# Substitutions in a nanobody against TagF

The target was the type VI secretion system-associated protein TagF from Gammaproteobacteria.

Target sequence: MNAELQTGLYGKLPAYGDFIFRNLNTSFITPWDEWLQHFISGSQEQMGDDWLDIYLTSPIWRFVLSPGVIDNNMWAGLMMPSVDRVGRYFPISIVKPVNSSITPVKFMLDHAHWFDAIETHCLSALDGSIDADILIAEVNNLELPVSENYQPTFNLGEMGPMLFGLNSTEDQMNVALPYILNAALTSSLSSFSLWQTSGSQLISPMLFTCQGLPPISGIASMLDGQWQQRDWKIPYNIQQGNL

Starting nanobody, numbered sequentially rather than by an antibody scheme: QVQLQESGGGLVQAGGSLRLSCAASERTSNPYLVGWFRQGPGKEREFAAAIILLSDRTYYADSVKGRFTISRDNDKNTVYLQMNSLKPDDTAVYYCAATTYMGGLRISSPSTYSYWGQGTQVTVSS

Structure prediction before any mutation:
Amino acid sequence: MNAELQTGLYGKLPAYGDFIFRNLNTSFITPWDEWLQHFISGSQEQMGDDWLDIYLTSPIWRFVLSPGVIDNNMWAGLMMPSVDRVGRYFPISIVKPVNSSITPVKFMLDHAHWFDAIETHCLSALDGSIDADILIAEVNNLELPVSENYQPTFNLGEMGPMLFGLNSTEDQMNVALPYILNAALTSSLSSFSLWQTSGSQLISPMLFTCQGLPPISGIASMLDGQWQQRDWKIPYNIQQGNL
Amino acid sequence: QVQLQESGGGLVQAGGSLRLSCAASERTSNPYLVGWFRQGPGKEREFAAAIILLSDRTYYADSVKGRFTISRDNDKNTVYLQMNSLKPDDTAVYYCAATTYMGGLRISSPSTYSYWGQGTQVTVSS
Repeated sequence: MNAELQTGLYGKLPAYGDFIFRNLNTSFITPWDEWLQHFISGSQEQMGDDWLDIYLTSPIWRFVLSPGVIDNNMWAGLMMPSVDRVGRYFPISIVKPVNSSITPVKFMLDHAHWFDAIETHCLSALDGSIDADILIAEVNNLELPVSENYQPTFNLGEMGPMLFGLNSTEDQMNVALPYILNAALTSSLSSFSLWQTSGSQLISPMLFTCQGLPPISGIASMLDGQWQQRDWKIPYNIQQGNL
Repeated sequence: QVQLQESGGGLVQAGGSLRLSCAASERTSNPYLVGWFRQGPGKEREFAAAIILLSDRTYYADSVKGRFTISRDNDKNTVYLQMNSLKPDDTAVYYCAATTYMGGLRISSPSTYSYWGQGTQVTVSS
């Protein structure tokens, strides 16, 4: 068995008295935990007495990390608020190293059902219906269908005109969009991450992208939705209240 | 899974009080968030109040703030809605609802809640 392709978990669950992990090595856990510690401690520092009220309803975030964000692998998964048996708050993450032949954008588009399934299983662990060993077995039993994917023919950091060939006259722009977007993100950000949520009490449904992992100075906005005050850019006003 | 049963509804005169109870049973999962919704004649189901059981944090719709109080007993099997200063507009079927997860919650949205009781009628006469 190639353990590099297994789905793993890291963080806290209510049934356990301390941090737990499955199927992850230190090359992932160390940088991921370091970022999550800033996610928690930085938001606590910024929000003070309001932190717990904000954390208790905070979003479930789905993500894809391009190669170079953590290590040479692409990583996909989700994180959600959690707590251990003794009441210490820290997220639970479900993550999988992904074959580098698929682009981050295409993975997120093509595998929404996989994200839905791991979310459902993780929520069952949060409510105590299953333990961590059942959780990891269920998520590793999920099918992840092979998706058609094409590799870059050159280093995408280069400038110049580009074209994206299509297989037939009936193919539309949406067939090329994941590749167009991946080329643009790689050129502008190098190693990047994509993040998506269906929202929470304070955060409307949204998607964002950034270089590497979300910046420490802006990370608390992932809890309270105060994006502009923490220097996040909103280039379009797609969201209009009751949308 | 969680099964919810409301009780305590009835007929009351304007200005009166009622206390609704929501009992959880057959629990293979522990409730995390419990809410009360109500549906008046010809209206959509609307949020009234909610409590997060882990922290006792409470939430109220503007229309009931100061008049309704949500609470729970010490064993956490029952959630109460104390309704004071009742008005004819409070006439509705009151539903208890719950979800067993933290994460991604919208307190006032019915879609946040996975489990629902059958409802109990509250009628406020003038």

All structures and changes in binding were predicted by computation, and none was confirmed by measurement.

## Design 1: L54→W + Y59→L

Introducing L54→W + Y59→L sharply lowered predicted affinity relative to the starting nanobody, which remained the incumbent, the best design so far. In the binder's CDR2, L54 had rested against target Y89, while Y59 had only grazed target D53 and T57. The variant could not be placed reliably on the target, so neither substitution could be singled out.

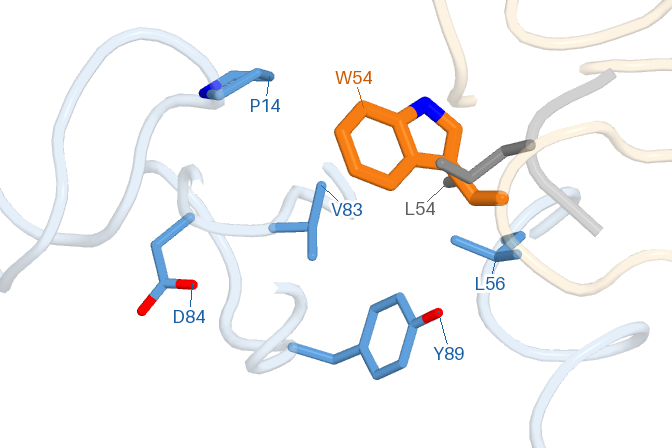
L54→W near target L56, V83 and Y89, with the old side chain gray, the new one orange and target residues blue. In every panel, a dashed line is a polar contact in that particular model; a bond that most other predictions lack is treated as absent in the text.

## Design 2: L54→Y + Y101→F

Next came L54→Y + Y101→F, which hurt predicted binding and was dropped. Binder Y54 still met target Y89, and F101 in CDR3 added target L126 to its contact with L123. Elsewhere, binder Y32 lost its hydrogen bond to the target's L56 backbone, I52 left target L56, and M102 left target Y55. These losses may have outweighed the added hydrophobic contact.

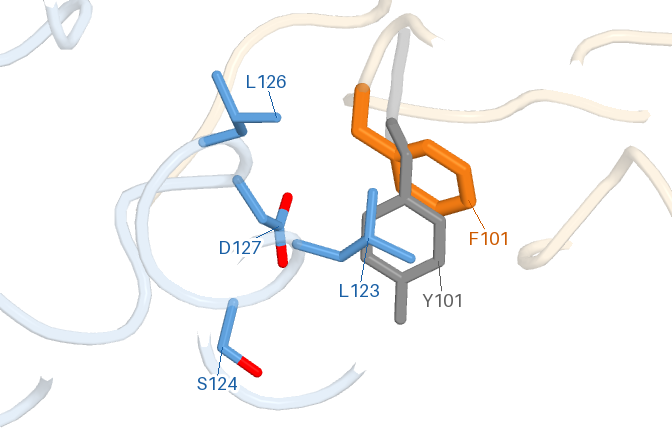
Y101→F beside target L123, L126 and D127.

## Design 3: I52→F + L54→V

The I52→F + L54→V variant's predicted affinity increased, and it became the incumbent. Binder I52 in CDR2 had touched target L56, whereas the larger F52 covered both L56 and T57 of that helix. The smaller V54 only brushed the target. Binder M102 gained target V83 but lost Y55, and binder Y32 lost its backbone hydrogen bond. Broader coverage of the helix may have helped, although the substitutions were not tested separately.

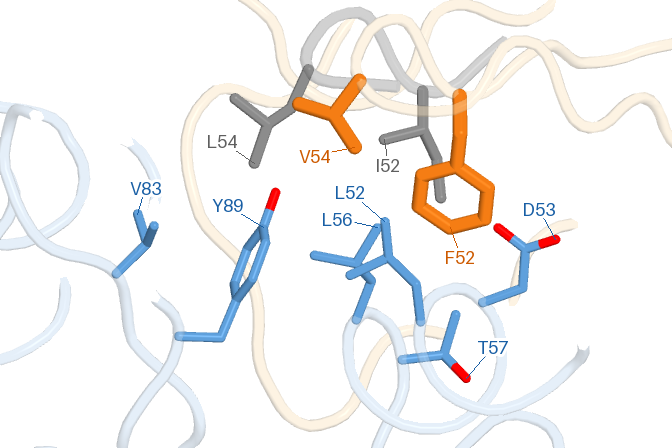
I52→F + L54→V with target L52, L56, T57 and Y89.

## Design 4: F52→I + M102→V

Predicted binding by the F52→I + M102→V variant trailed that of the incumbent. Binder M102 in CDR3 had reached from target L56 to the strand residues P81, S82, V83 and Y89. The short, branched valine kept only L56 and P81, and binder I52 made just glancing contact with the helix. Reduced nonpolar contact was a plausible cause, and neither substitution was kept.

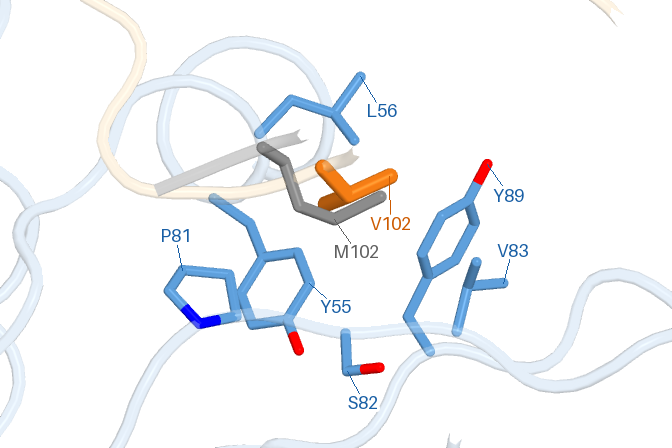
M102→V among target L56, P81, S82 and V83.

## Design 5: Y59→G

The Y59→G variant was predicted to associate far less readily than the incumbent and was discarded. Binder Y59 had only skimmed target D53, so its own contacts did not explain the penalty. With glycine there, binder F52 shifted from target L56 to D53, and binder I107 lost target T57. The tyrosine may have braced neighboring binder residues, a role that flexible glycine would fill poorly.

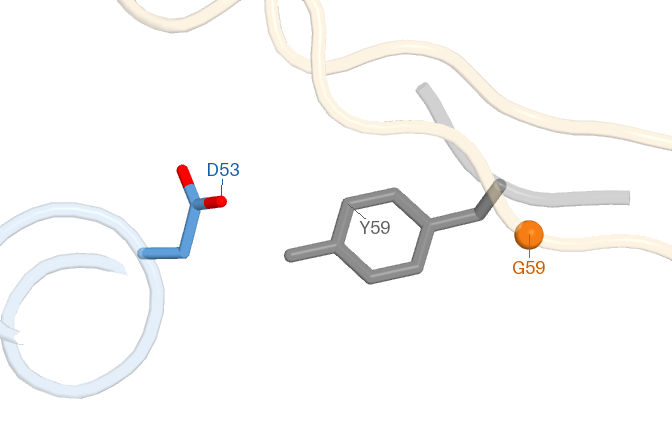
Y59→G near target D53.

## Design 6: Y101→M + M102→I

Introducing Y101→M + M102→I lowered predicted affinity, leaving the incumbent in place. Binder Y101 had lain against target L123 and L126, and methionine exchanged L126 for D127. Binder I102 retained target L56, P81 and S82 but lost V83 and Y89. Like valine, isoleucine branches close to the backbone and may have lacked methionine's reach, though the change at 101 could also have contributed.

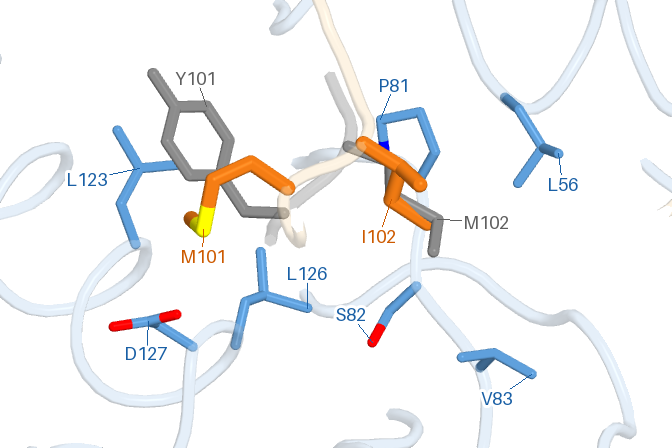
Y101→M + M102→I with target L56, P81, V83, L123 and L126.

## Design 7: Y32→S + R106→L

Consider Y32→S + R106→L, which badly hurt predicted binding and was set aside. Binder Y32 in CDR1 had contacted target V83. Binder R106 in CDR3 had hydrogen-bonded to the target's S198 backbone and lain along G199 and S200. Serine lacks the aromatic surface, and a leucine side chain cannot donate a hydrogen bond. No dependable complex emerged to show which loss mattered.

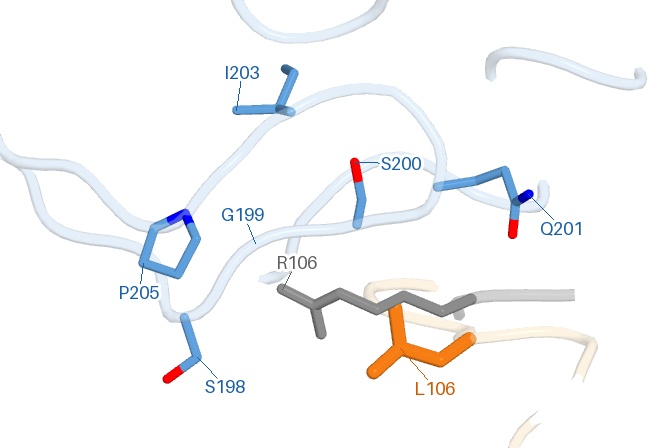
R106→L beside target S198, G199 and S200.

## Design 8: G103→R + L105→F

The G103→R + L105→F variant's predicted affinity decreased steeply, and the incumbent stood. In CDR3, G103 had sat lightly against target L56, T57, S58, I60 and P81. Binder L105 had formed backbone hydrogen bonds with target T57 and Q201 while resting on T57. Larger side chains might have crowded this close approach, but the modelled binding arrangement was too uncertain to tell.

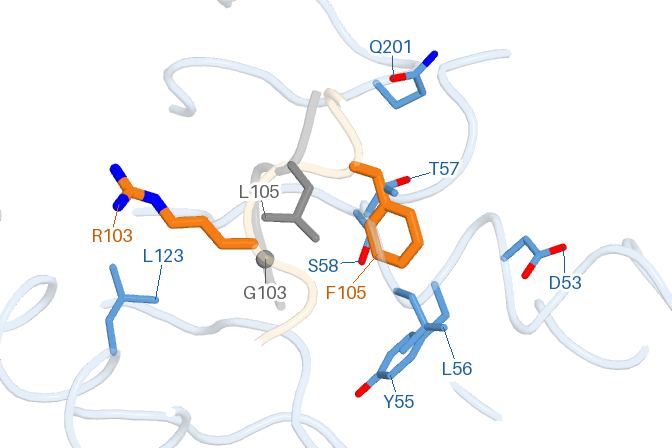
G103→R + L105→F laid onto the earlier design's pose, near target L56, T57, S58 and Q201.

## Design 9: G104→E + S108→A

Predicted binding by the G104→E + S108→A variant fell far behind that of the incumbent. Binder E104 kept glycine's backbone hydrogen bond with target S58, touched P59 and I60, and hydrogen-bonded to S198. However, it also brought a negative charge near target E119, and repulsion may have offset those gains. Binder A108 lost serine's faint contact with target Q201, and I107 lost target T57. The pair was not retained.

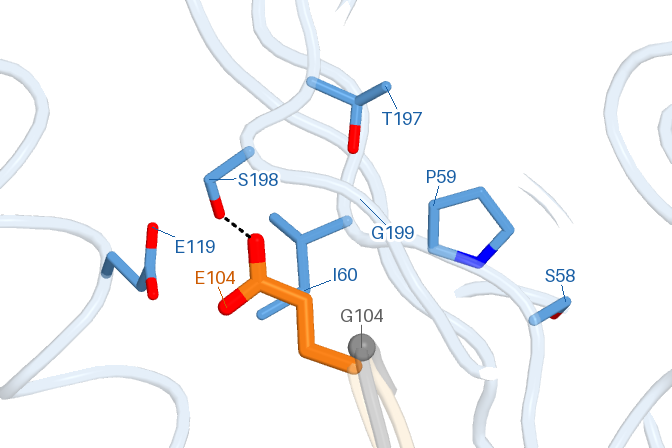
G104→E near target S58, I60, E119 and S198.

## Design 10: R57→S

The R57→S variant was predicted to associate more readily than the incumbent and replaced it. Binder R57 in CDR2 had formed a salt bridge with target D53, to which serine instead made a hydrogen bond. Binder Y59 also gained a hydrogen bond to D53, F52 settled against that residue, and G104 gained a backbone hydrogen bond with target T57. Removing the long arginine apparently let the surfaces fit more closely, which was worth more than the charge pair.

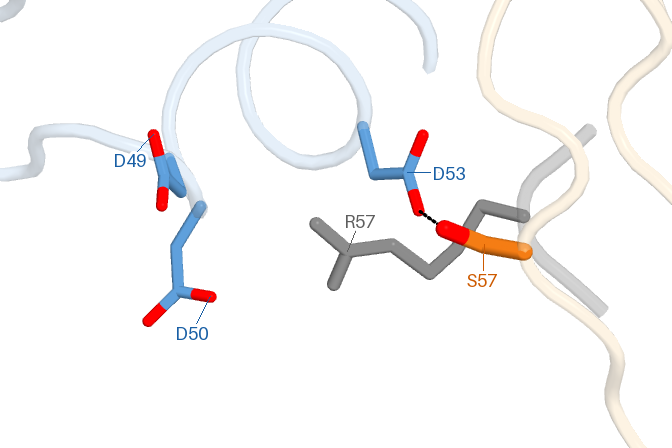
R57→S beside target D49, D50 and D53.

## Design 11: F52→I + Y101→L

Introducing F52→I + Y101→L left predicted affinity about the same, so the incumbent was kept. Binder I52 retained target D53 but lost L56 and T57, while L101 touched target L126 and D127 instead of L123 and L126. Hydrogen bonds from binder Y59 to target D53 and from binder Y115 to target D127 disappeared. The contacts did not explain this tolerance, but neither aromatic ring seemed indispensable in this background.

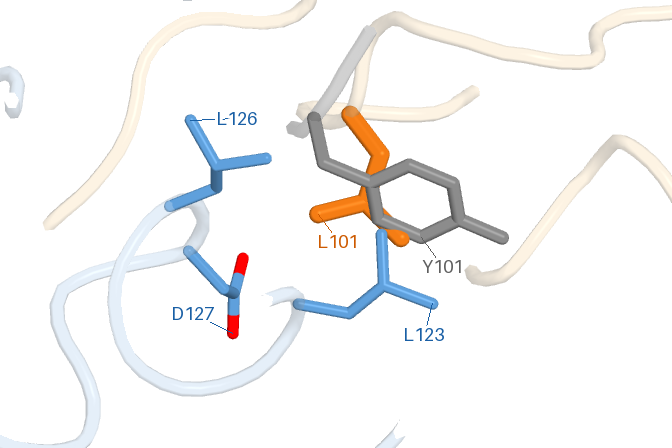
Y101→L beside target L123, L126 and D127.

## Design 12: M102→W

The next substitution was M102→W, which severely hurt predicted binding and was rejected. Tryptophan touched the same target residues as methionine: L56, P81, S82 and V83. Binder F52, however, lost target L56. The rigid ring may have been too bulky for a site that suited a slender, flexible chain, since touching the same residues does not guarantee the same fit.

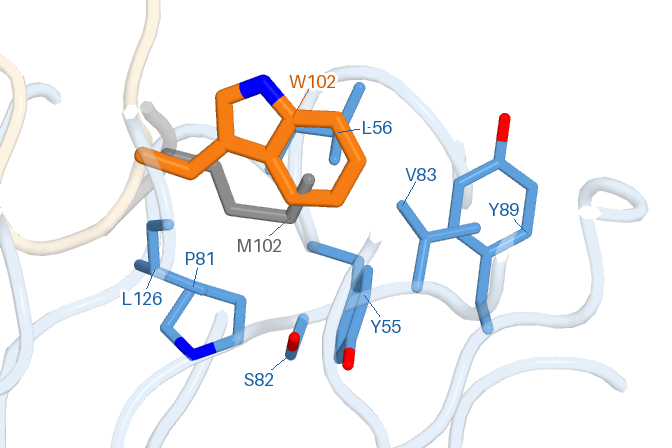
M102→W among target L56, P81, S82 and V83.

## Design 13: G104→L + R106→K

The G104→L + R106→K variant's predicted affinity decreased greatly, and it was not carried forward. Binder L104 touched target I60 but lacked glycine's backbone hydrogen bonds with T57 and S58. Neighboring G103 lost its own with target L56. Binder K106 preserved the positive charge, yet lost arginine's hydrogen bond to the target's S198 backbone and only brushed S200 and Q201. Either substitution could have loosened CDR3.

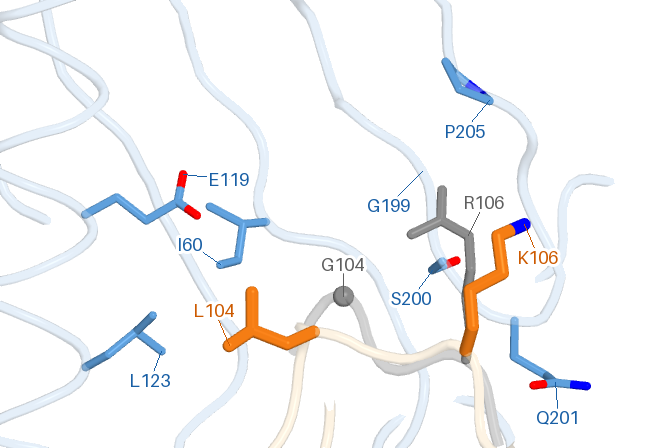
G104→L + R106→K with target I60, G199, S200 and Q201.

## Design 14: M102→K

Predicted binding by the M102→K variant lagged far behind that of the incumbent, which was retained. Lysine left methionine's site at target L56, P81, S82 and V83 and lay against L123. Binder Y101 moved from L123 into the vacated site, and G103 lost its backbone hydrogen bond with target L56. Lysine is also long and flexible, so the cost of burying its charge probably drove the rearrangement.

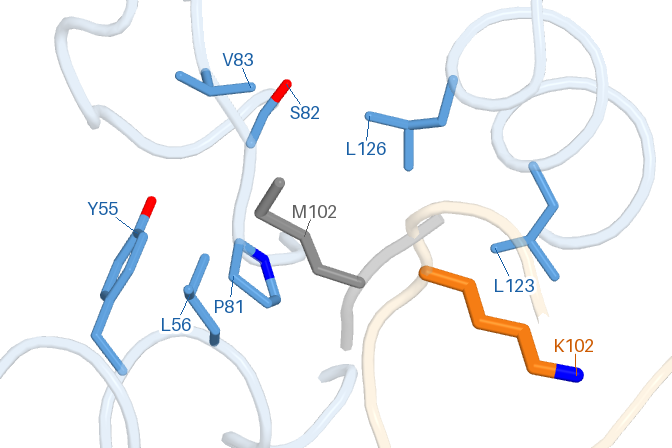
M102→K with target L56, P81, V83 and L123.

## Design 15: F52→D + Y115→F

The F52→D + Y115→F variant was predicted to associate much less readily than the incumbent and was dropped. Binder F52 had covered target D53, L56 and T57, where aspartate would remove nonpolar surface and put like charges together. In CDR3, phenylalanine lacked the hydroxyl through which Y115 had bonded to target D127. Both explanations remained tentative because no trustworthy complex was obtained.

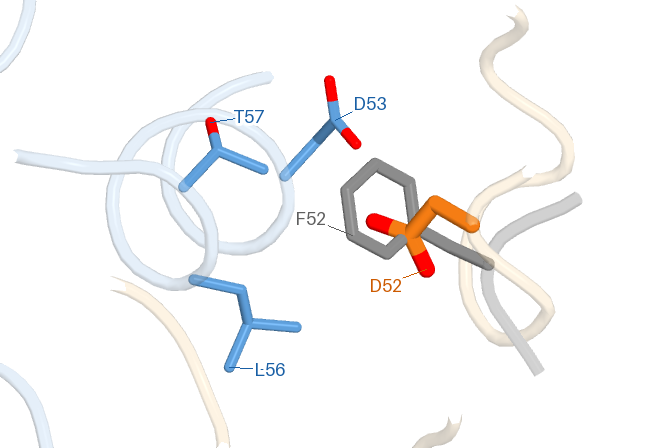
F52→D near target D53, L56 and T57.

## Design 16: S29→D + G104→Y

Introducing S29→D + G104→Y markedly lowered predicted affinity, and the incumbent stayed. Binder S29 in CDR1 had hydrogen-bonded to the target's D127 backbone, whereas aspartate made no lasting contact. Binder Y104 touched target P59, I60 and G199 but gave up the backbone hydrogen bonds with T57 and S58. Binder Y59, T100 and G103 also lost hydrogen bonds. A side chain at 104 may again have disturbed the loop, though it was not tested alone.

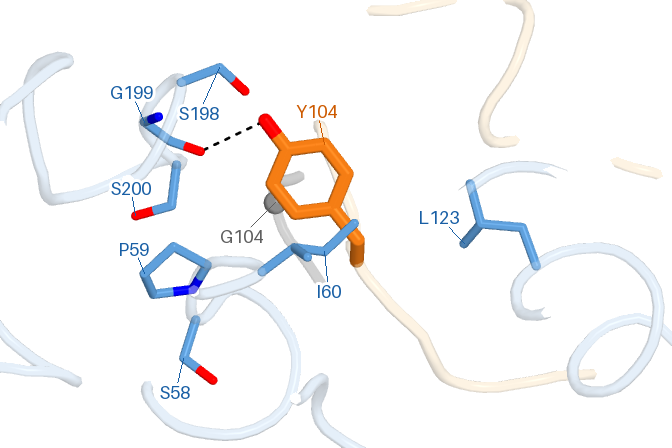
G104→Y near target S58, P59, I60 and G199.

## The final design and what TagF wanted

The best design overall was design 10, carrying I52→F + L54→V + R57→S. Its interface was modelled with confidence, and its predicted binding was far better than that of the starting nanobody.

Final sequence: QVQLQESGGGLVQAGGSLRLSCAASERTSNPYLVGWFRQGPGKEREFAAAIFLVSDSTYYADSVKGRFTISRDNDKNTVYLQMNSLKPDDTAVYYCAATTYMGGLRISSPSTYSYWGQGTQVTVSS

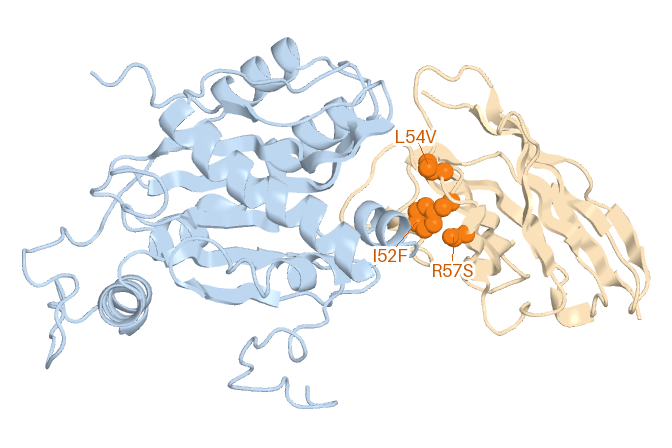
The whole final complex, with the target pale blue, the binder pale orange and side chains that differ from the start as orange spheres.

The predictions favored a CDR3 lying close to the target, with binder G103, G104 and L105 pairing backbone to backbone along target L56, T57 and S58. Binder L105 and I107 also held target Q201, and R106 reached the S198 backbone. Every design that replaced G103, G104, L105 or R106 fared much worse, although each carried a pair of substitutions.

At binder position 102, the predictions favored slender, uncharged methionine against target L56, P81, S82 and V83. Tryptophan and lysine were each costly alone, and branched residues lost ground in combination. Position 101 suited a largely nonpolar side chain near target L123 and L126, while binder S29, T100 and Y115 supplied hydrogen bonds to target D127.

In CDR2, the favored arrangement was a hydrophobic residue at 52, a small valine at 54, and hydroxyl groups from S55, S57 and Y59 around target D53. Serine outperformed arginine at 57, and Y59 mattered even when it made little contact. Overall, the predictions argued against bulk or charge at 102, glycine at 59 and, less certainly, side chains at 103 or 104 and acidic residues near target D53, E119 or D127.